The target is thioredoxin domain-containing protein 17 from a protostome, or possibly one domain of that protein.

Target sequence: MASNVSIEGFDQLKSTLEKYDKDKRIFVLFSGSKGKDGHSWCPDCVAAEKPIEEAVKSSLPSNGVFIECFVGDRASWKDTNCPFRTDSQTRLTDIPTLVEWGTPKRLVERELLDTETIKILFEED

Starting design, a 67-residue minibinder: HLDPIQEFNLYDNIYQETIAKIHEAKRLLKEPGGGGRTRALLNKEIRDAKAIQRAVSRLNAELQKQQ

Modelled complex:
Amino acid sequence: MASNVSIEGFDQLKSTLEKYDKDKRIFVLFSGSKGKDGHSWCPDCVAAEKPIEEAVKSSLPSNGVFIECFVGDRASWKDTNCPFRTDSQTRLTDIPTLVEWGTPKRLVERELLDTETIKILFEED
Amino acid sequence: HLDPIQEFNLYDNIYQETIAKIHEAKRLLKEPGGGGRTRALLNKEIRDAKAIQRAVSRLNAELQKQQ
Repeated sequence: MASNVSIEGFDQLKSTLEKYDKDKRIFVLFSGSKGKDGHSWCPDCVAAEKPIEEAVKSSLPSNGVFIECFVGDRASWKDTNCPFRTDSQTRLTDIPTLVEWGTPKRLVERELLDTETIKILFEED
Repeated sequence: HLDPIQEFNLYDNIYQETIAKIHEAKRLLKEPGGGGRTRALLNKEIRDAKAIQRAVSRLNAELQKQQ
């Protein structure tokens, strides 16, 4: 059973990533933060929730860790100085974005609406 | 010659292409007649795409060591 972790902000991302051994495959979903209604301000992120949940439930590797990282509210995300956009290890231009941490493997936006595409990211190469 | 940012983006773009190839091959493997391709050809396309993924991951790991 793979881990499922939810974090908020860039500082928590850095501290959380330090916890895992090199033999773990770490997958991070970057999404717009949830508001009072319990839903992300980002409509594309909301639309991707179900396909991602299905792929994680069925296909996350046994050594896989799935982290849901919220990047902040809409104003913070749209700021060109947002650390998720500027940091060399994230360099996000879009949300939702799902990455395998430490690799160039990324799926963005429309790719995250298709469960079968997400399952391919989880496969061993 | 690419700077490290351009090199990372290249590897990401190559990865995106392999995902699309694997997705299409898997789709065709589920259809009767394989869209006119043999199952052996489709499986080879998947293996080749995954070999590219492994190569790109190794290149990215080397790039990160130089950073």

The site lies toward the target's C-terminus. A loop and strand carrying P104, K105 and R106, with R91 nearby, form a basic side. Next comes a helix presenting the hydrophobic I120 and L121, and then the acidic tail, E123 to D125. The binder's first helix makes most of the contacts, while its second reaches the tail and the P104 loop. Below, residues numbered up to 67 are the binder's, and higher numbers are the target's.

All structures and effects on binding here are computed predictions, not measurements. Each trial mutates the working design, meaning the best variant so far, and is compared with it.

## Trial 1: Y15Q and K26E

With Y15Q and K26E, both in the first helix, predicted binding is far weaker. In the starting design, Y15 rests against the target's K105 and L121, while K26 touches I120 and forms a salt bridge with E123. The variant cannot be placed reliably, so its contacts are unknown. Losing the aromatic ring and pointing an acid at E123 could each contribute.

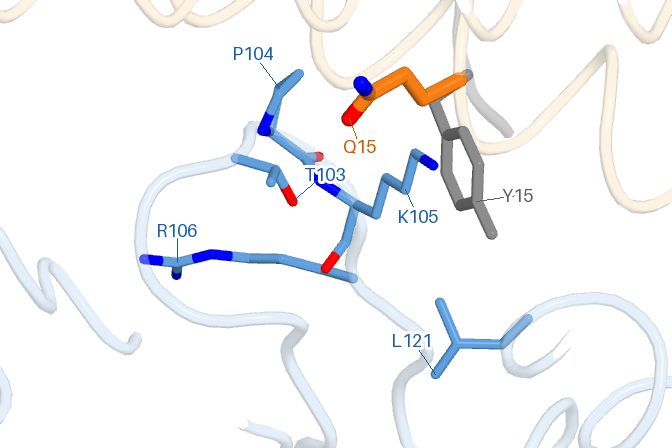
Y15Q overlaid on the earlier pose near target P104, K105, R106 and L121, with the old side chain gray, the new one orange and target residues blue. In every panel, a dashed line is a polar contact in that particular model; the text counts only contacts that most of the models share.

## Trial 2: Y15Q and R54Y

Pairing Y15Q with R54Y has a strongly negative predicted effect. R54, in the second helix, normally lies against the target's D125 and hydrogen bonds to its backbone, and tyrosine removes a positive charge beside that acidic tail. Again no dependable pose emerges. Suspicion falls on the shared Y15Q, though neither trial isolates it.

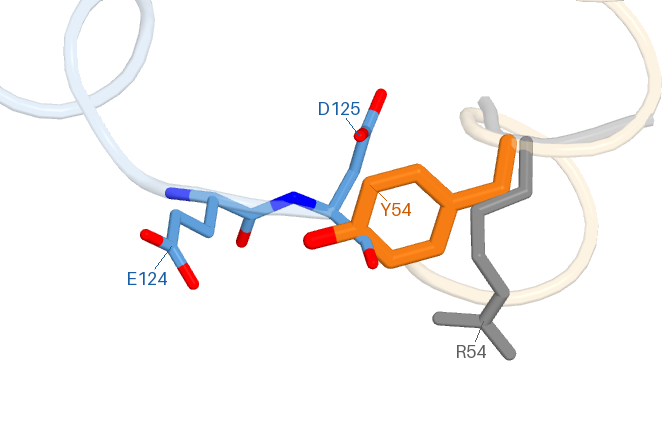
R54Y overlaid on the earlier pose, beside target E124 and D125.

## Trial 3: F8R and Y11R

The modelled interface deteriorates sharply under F8R and Y11R. Both original rings, early in the first helix, sit on the target's P104, and F8 also meets R106. The variant's placement is uncertain, but two new arginines are plausibly a poor match for a surface that already carries R91, K105 and R106.

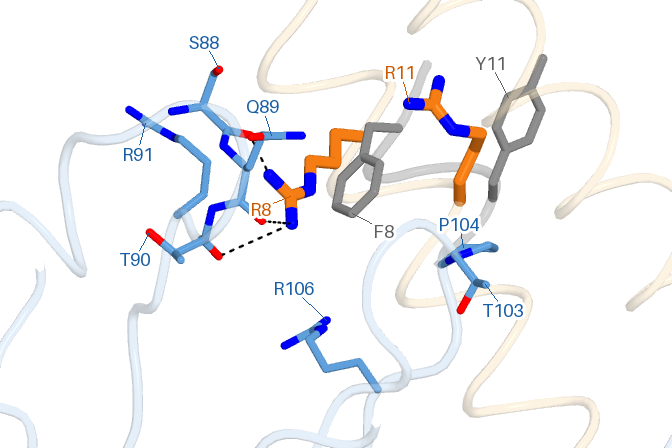
F8R and Y11R, with target residues including R91, P104 and R106.

## Trial 4: Q16E and K50T

Q16E with K50T makes predicted binding much weaker. Q16 originally hydrogen bonds to the backbone of target R106. K50, in the second helix, pairs with E123, bonds to the E124 backbone and touches D125. There is no trustworthy new pose to inspect. Glutamate lacks glutamine's hydrogen bond donor, and both mutations make the binder more negative, which may matter at a partly acidic site.

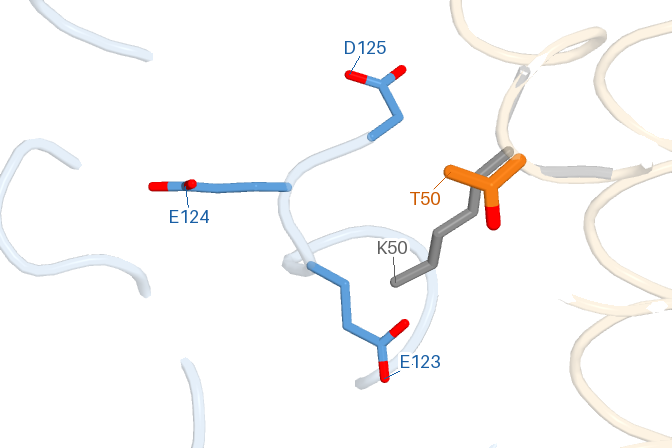
K50T overlaid on the earlier pose, near target E123, E124 and D125.

## Trial 5: H23Y and S57Q

Predicted binding is about the same with H23Y and S57Q, so the starting design stays. H23 hydrogen bonds to the target's D114 and contacts E116, T117 and I120. Tyrosine gives up that bond and lies against L107, T117, I120 and L121. Position 57 goes from grazing K105 and D125 to having no steady partner.

The binder also shifts, gaining contacts that include a salt bridge from D12 to target R106, while I5 leaves R91 and both F8 and Y11 leave P104. The gains and losses appear to cancel.

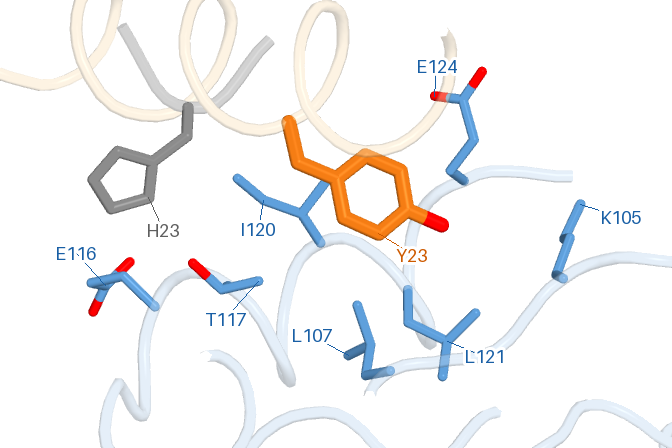
H23Y among target residues including L107, T117, I120 and L121.

## Trial 6: F8T and I19M

The predicted effect of F8T plus I19M is negative. Methionine keeps position 19's contact with target I120 and adds L121, while threonine touches R91 instead of P104 and R106. D12 gains a salt bridge to R91, but I5 loses that residue and K50 loses E124 and D125. The smaller side chain at 8 may bury less surface, although the cost cannot be assigned to either mutation.

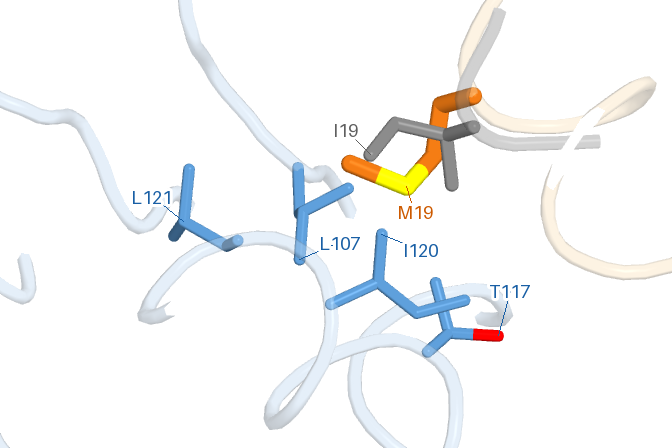
I19M beside target L107, T117, I120 and L121.

## Trial 7: Q16R and S57V

With Q16R and S57V, the modelled interface improves greatly. Position 16 trades its hydrogen bond to the target's R106 backbone for a salt bridge with E111, a partner that suits arginine's length and charge. V57 only brushes P104, K105 and D125. Elsewhere, I19 picks up L107 and Q53 lets go of D125. The salt bridge is the likeliest explanation, but valine may contribute too, and both mutations enter the working design.

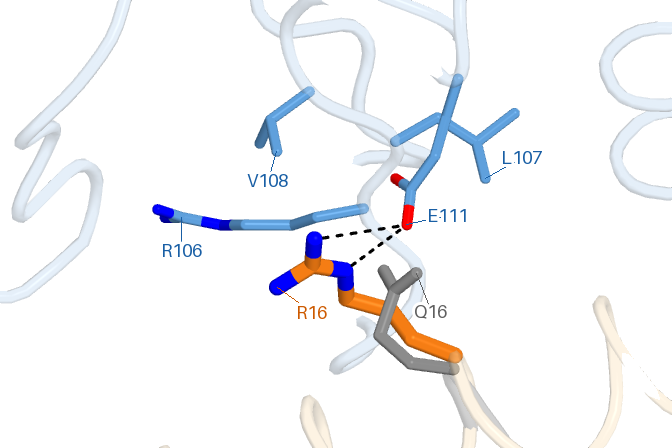
Q16R with target R106, L107, V108 and E111.

## Trial 8: R16K and K26D

R16K and K26D give weaker predicted binding than the new working design. Lysine keeps the salt bridge to target E111 and adds a bond to the R106 backbone. Aspartate at 26, however, loses I120 and puts a negative charge near E123, its position's former salt bridge partner. V57 gains T103, and I19 loses L107. Repulsion at 26 seems the simplest reading, without clearing R16K.

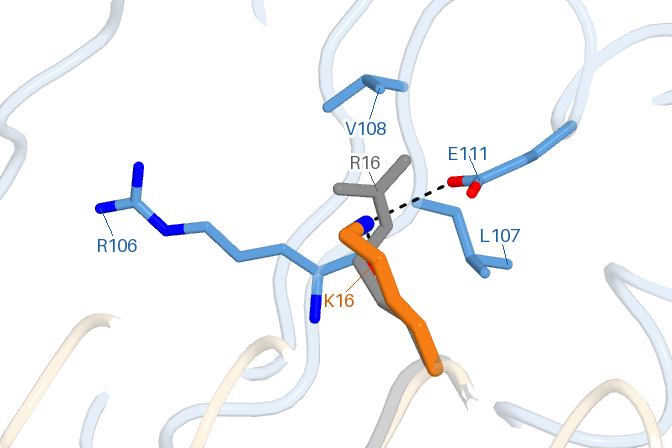
R16K with target R106, L107, V108 and E111.

## Trial 9: I22S and K50R

Combining I22S with K50R causes the modelled interface to deteriorate badly. The binder adopts a different pose, in which S22 has no stable contact to replace isoleucine's with target I120. R50 merely skims I120 and makes none of lysine's contacts with the tail. Serine may be too small and polar for the hydrophobic patch, but the changed pose makes the two effects hard to separate.

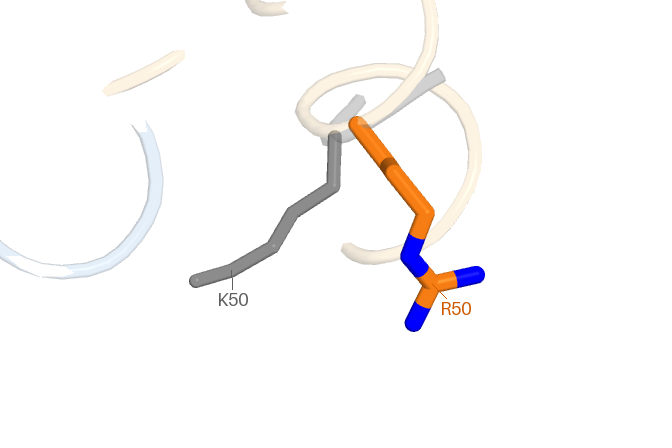
K50R with the old binder laid onto the new pose, where no target residue is near enough to draw.

## Trial 10: I5T and K26R

I5T and K26R are roughly neutral in their predicted effect, and are not kept. Threonine replaces I5's packing against target R91 with a hydrogen bond, and F8 also comes to touch R91. Arginine at 26 preserves the E123 salt bridge while losing I120. Each position keeps its charged partner, which may be why little changes.

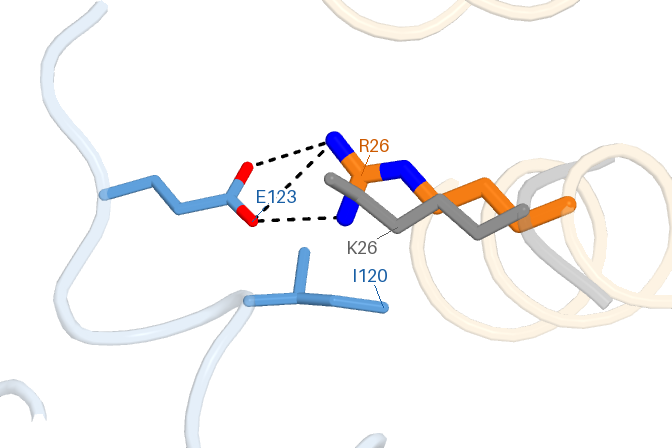
K26R beside target I120 and E123.

## Trial 11: I19W and K50M

Predicted binding becomes far weaker with I19W and K50M. I19 normally nestles against the target's L107 and I120, where tryptophan may simply be too bulky. Methionine at 50 cannot reproduce lysine's salt bridge, though that does not show the bridge is needed. With no reliable structure for the variant's complex, the cause remains open.

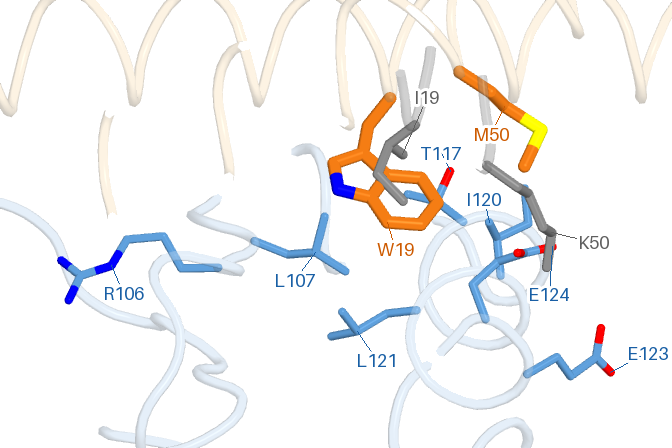
I19W and K50M, with target residues including L107, I120, L121 and E123.

## Trial 12: Y15E and I22L

Y15E together with I22L has a large negative predicted effect. The original residues cover the target's K105 and L121 (Y15) and I120 (I22), and the variant finds no convincing pose. Leucine changes shape but stays hydrophobic, whereas glutamate swaps a broad ring for a charge next to L121. That makes Y15E the more likely cause.

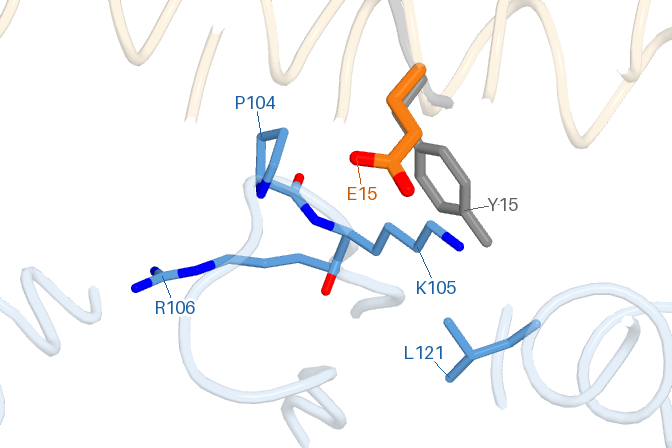
Y15E overlaid on the earlier pose, near target P104, K105, R106 and L121.

## Trial 13: I5Q and V56F

Under I5Q and V56F, the modelled interface deteriorates markedly. Glutamine hardly reaches target R91, against which I5 rests. In the second helix, phenylalanine turns a marginal contact with P104 into real packing, but F8 loses P104 and gains R91, and Y15 adds R106. The larger ring may crowd the loop, though these contacts do not explain the size of the drop.

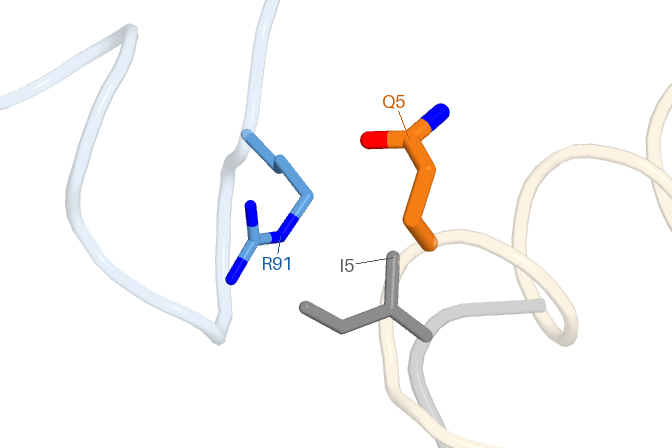
I5Q next to target R91.

## Trial 14: Y15E and K26H

Y15E, now with K26H, leaves predicted binding much weaker. The complex is too uncertain to show new contacts. Histidine is shorter than lysine and mostly uncharged, so it is probably a poorer partner for target E123. Every variant with glutamine or glutamate at 15 has fared this way, suggesting that K105 and L121 need a large, mostly nonpolar cover.

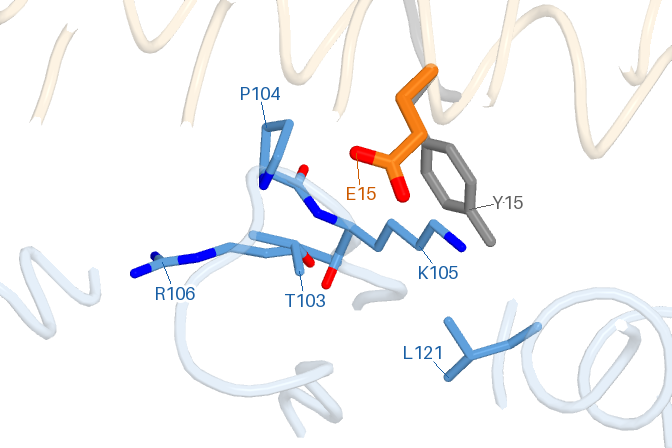
Y15E overlaid on the earlier pose, with target T103 to R106 and L121.

## Trial 15: R16H and H23N

For R16H with H23N, the predicted effect is negative. Histidine at 16 still reaches target E111, but through a hydrogen bond instead of a salt bridge. Asparagine at 23 bonds to T117 and touches I120, giving up D114 and E116. K26 also loses I120, while V57 gains T103. Both the lost charge pairing and the smaller footprint at 23 could be responsible.

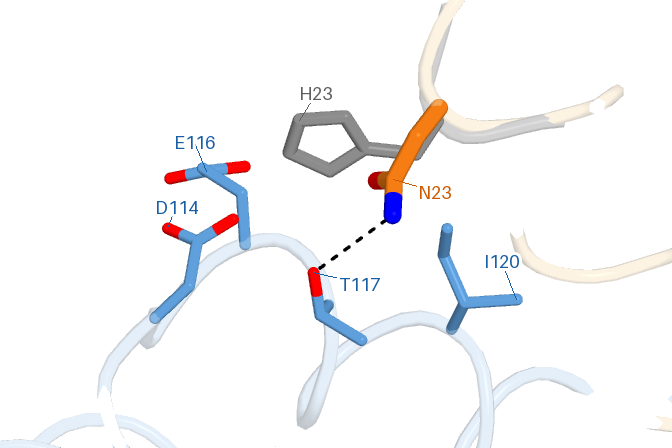
H23N with target D114, E116, T117 and I120.

## Trial 16: I5Y and N60I

The modelled interface deteriorates severely with I5Y and N60I. Tyrosine leaves target R91 and only grazes T93, while isoleucine at 60, late in the second helix, keeps P104 and adds T103. F8 and Y11 come off P104, and F8 exchanges R106 for R91. D12 gains a salt bridge to R91, and R16 adds packing against E111. This mixed picture gives no clear cause, although position 5 loses its hold on R91 just as in trial 13.

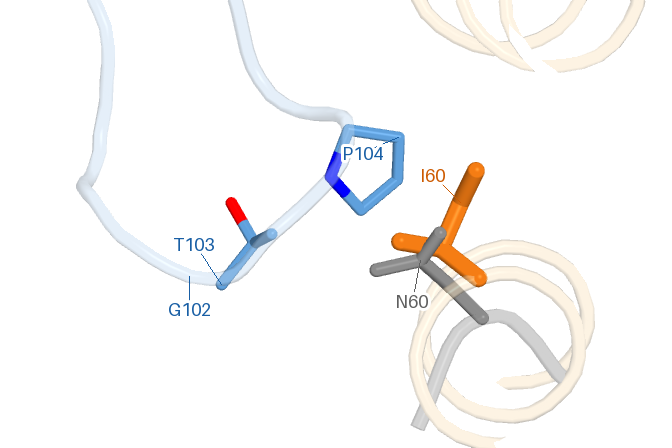
N60I beside target G102, T103 and P104.

## Trial 17: R16E and R54K

R16E and R54K make predicted binding far weaker. Lysine retains the charge R54 presents to target D125, but glutamate reverses the charge facing E111. No pose is dependable enough to confirm repulsion, yet it would fit trial 4, which also has glutamate at 16.

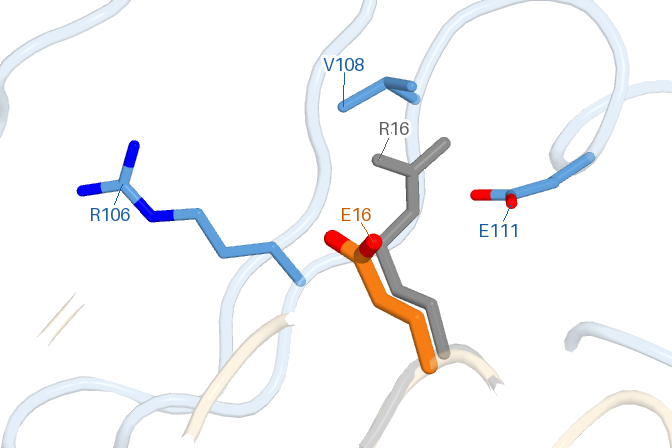
R16E overlaid on the earlier pose, near target R106, V108 and E111.

## Trial 18: Y15W and K26R

With Y15W and K26R, predicted binding is essentially unchanged, and the working design stays as it is. Tryptophan keeps tyrosine's contacts with target K105 and L121 and extends to R106 and L107, while I19 loses L107. R26 again pairs with E123 without touching I120. Position 15 evidently tolerates another aromatic ring, with no net benefit in this combination.

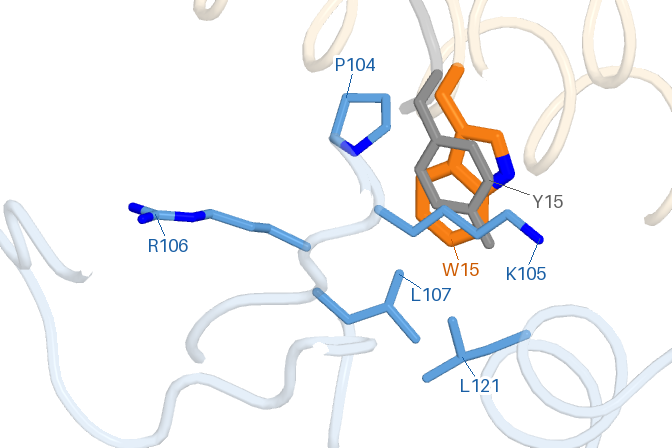
Y15W with target P104, K105, R106, L107 and L121.

## Trial 19: K26R and K50Q

The predicted effect of K26R with K50Q is positive, and both join the working design. R26 holds the salt bridge to target E123 and drops I120. Q50 gives up lysine's contacts with the tail and scarcely reaches E123. At the other end, I5 gains S88, F8 moves from P104 and R106 to R91, N9 hydrogen bonds to R91, and Y11 leaves P104.

The other pairs containing K26R are neutral, which points toward K50Q or the combination. Perhaps releasing the tail lets the first helix settle against R91, but the contacts do not establish this.

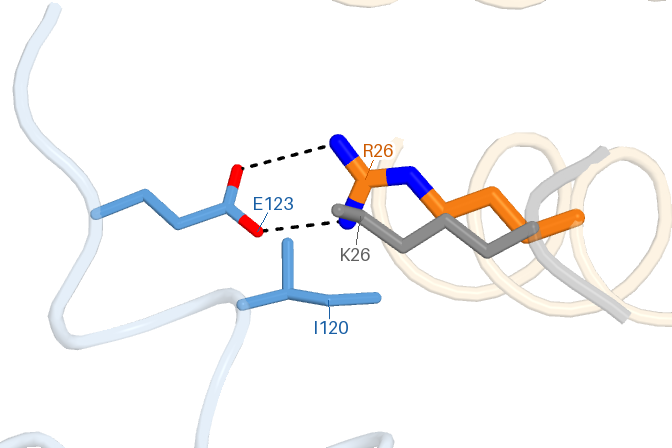
K26R with target I120 and E123.

## The resulting design

The best design overall comes from trial 19 and carries Q16R, K26R, K50Q and S57V. Its predicted binding is far stronger than the starting design's, and its interface is modelled with confidence.

Final sequence: HLDPIQEFNLYDNIYRETIAKIHEARRLLKEPGGGGRTRALLNKEIRDAQAIQRAVVRLNAELQKQQ

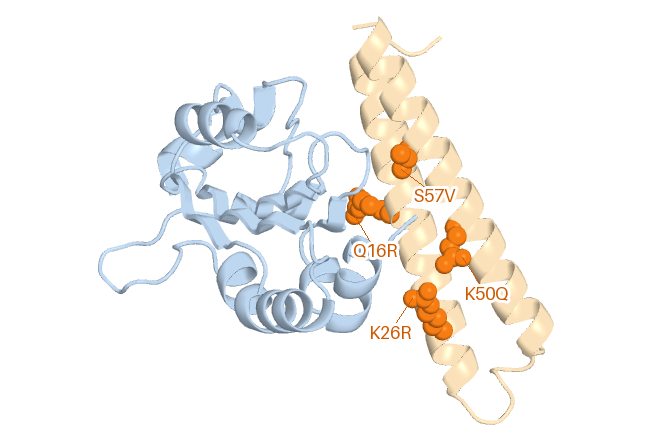
The whole final complex, with the target pale blue, the binder pale orange and side chains that differ from the start as orange spheres.

The predictions favor a first helix with a hydrophobic middle: an aromatic residue at 15, tyrosine or tryptophan, over the target's K105 and L121, with isoleucine at 19 on L107 and I120 and at 22 on I120. They also favor positive charges at 16, preferably arginine, for target E111, and at 26, lysine or arginine, for E123. H23 adds a hydrogen bond to D114, though tyrosine appears tolerated there.

At the basic side, the binder's I5, F8, N9 and D12 gather around target R91, with D12 also pairing with R106. The second helix lays V56, V57 and N60 against P104, and Q64 bonds to the G102 backbone. A positive charge at 50 appears dispensable.

Since the mutations all come in pairs, the warnings are inferences. The predictions argue against acids at 16 or 26, glutamine or glutamate at 15, serine at 22, arginines at 8 and 11, and bulky rings at 5, 19 or 56.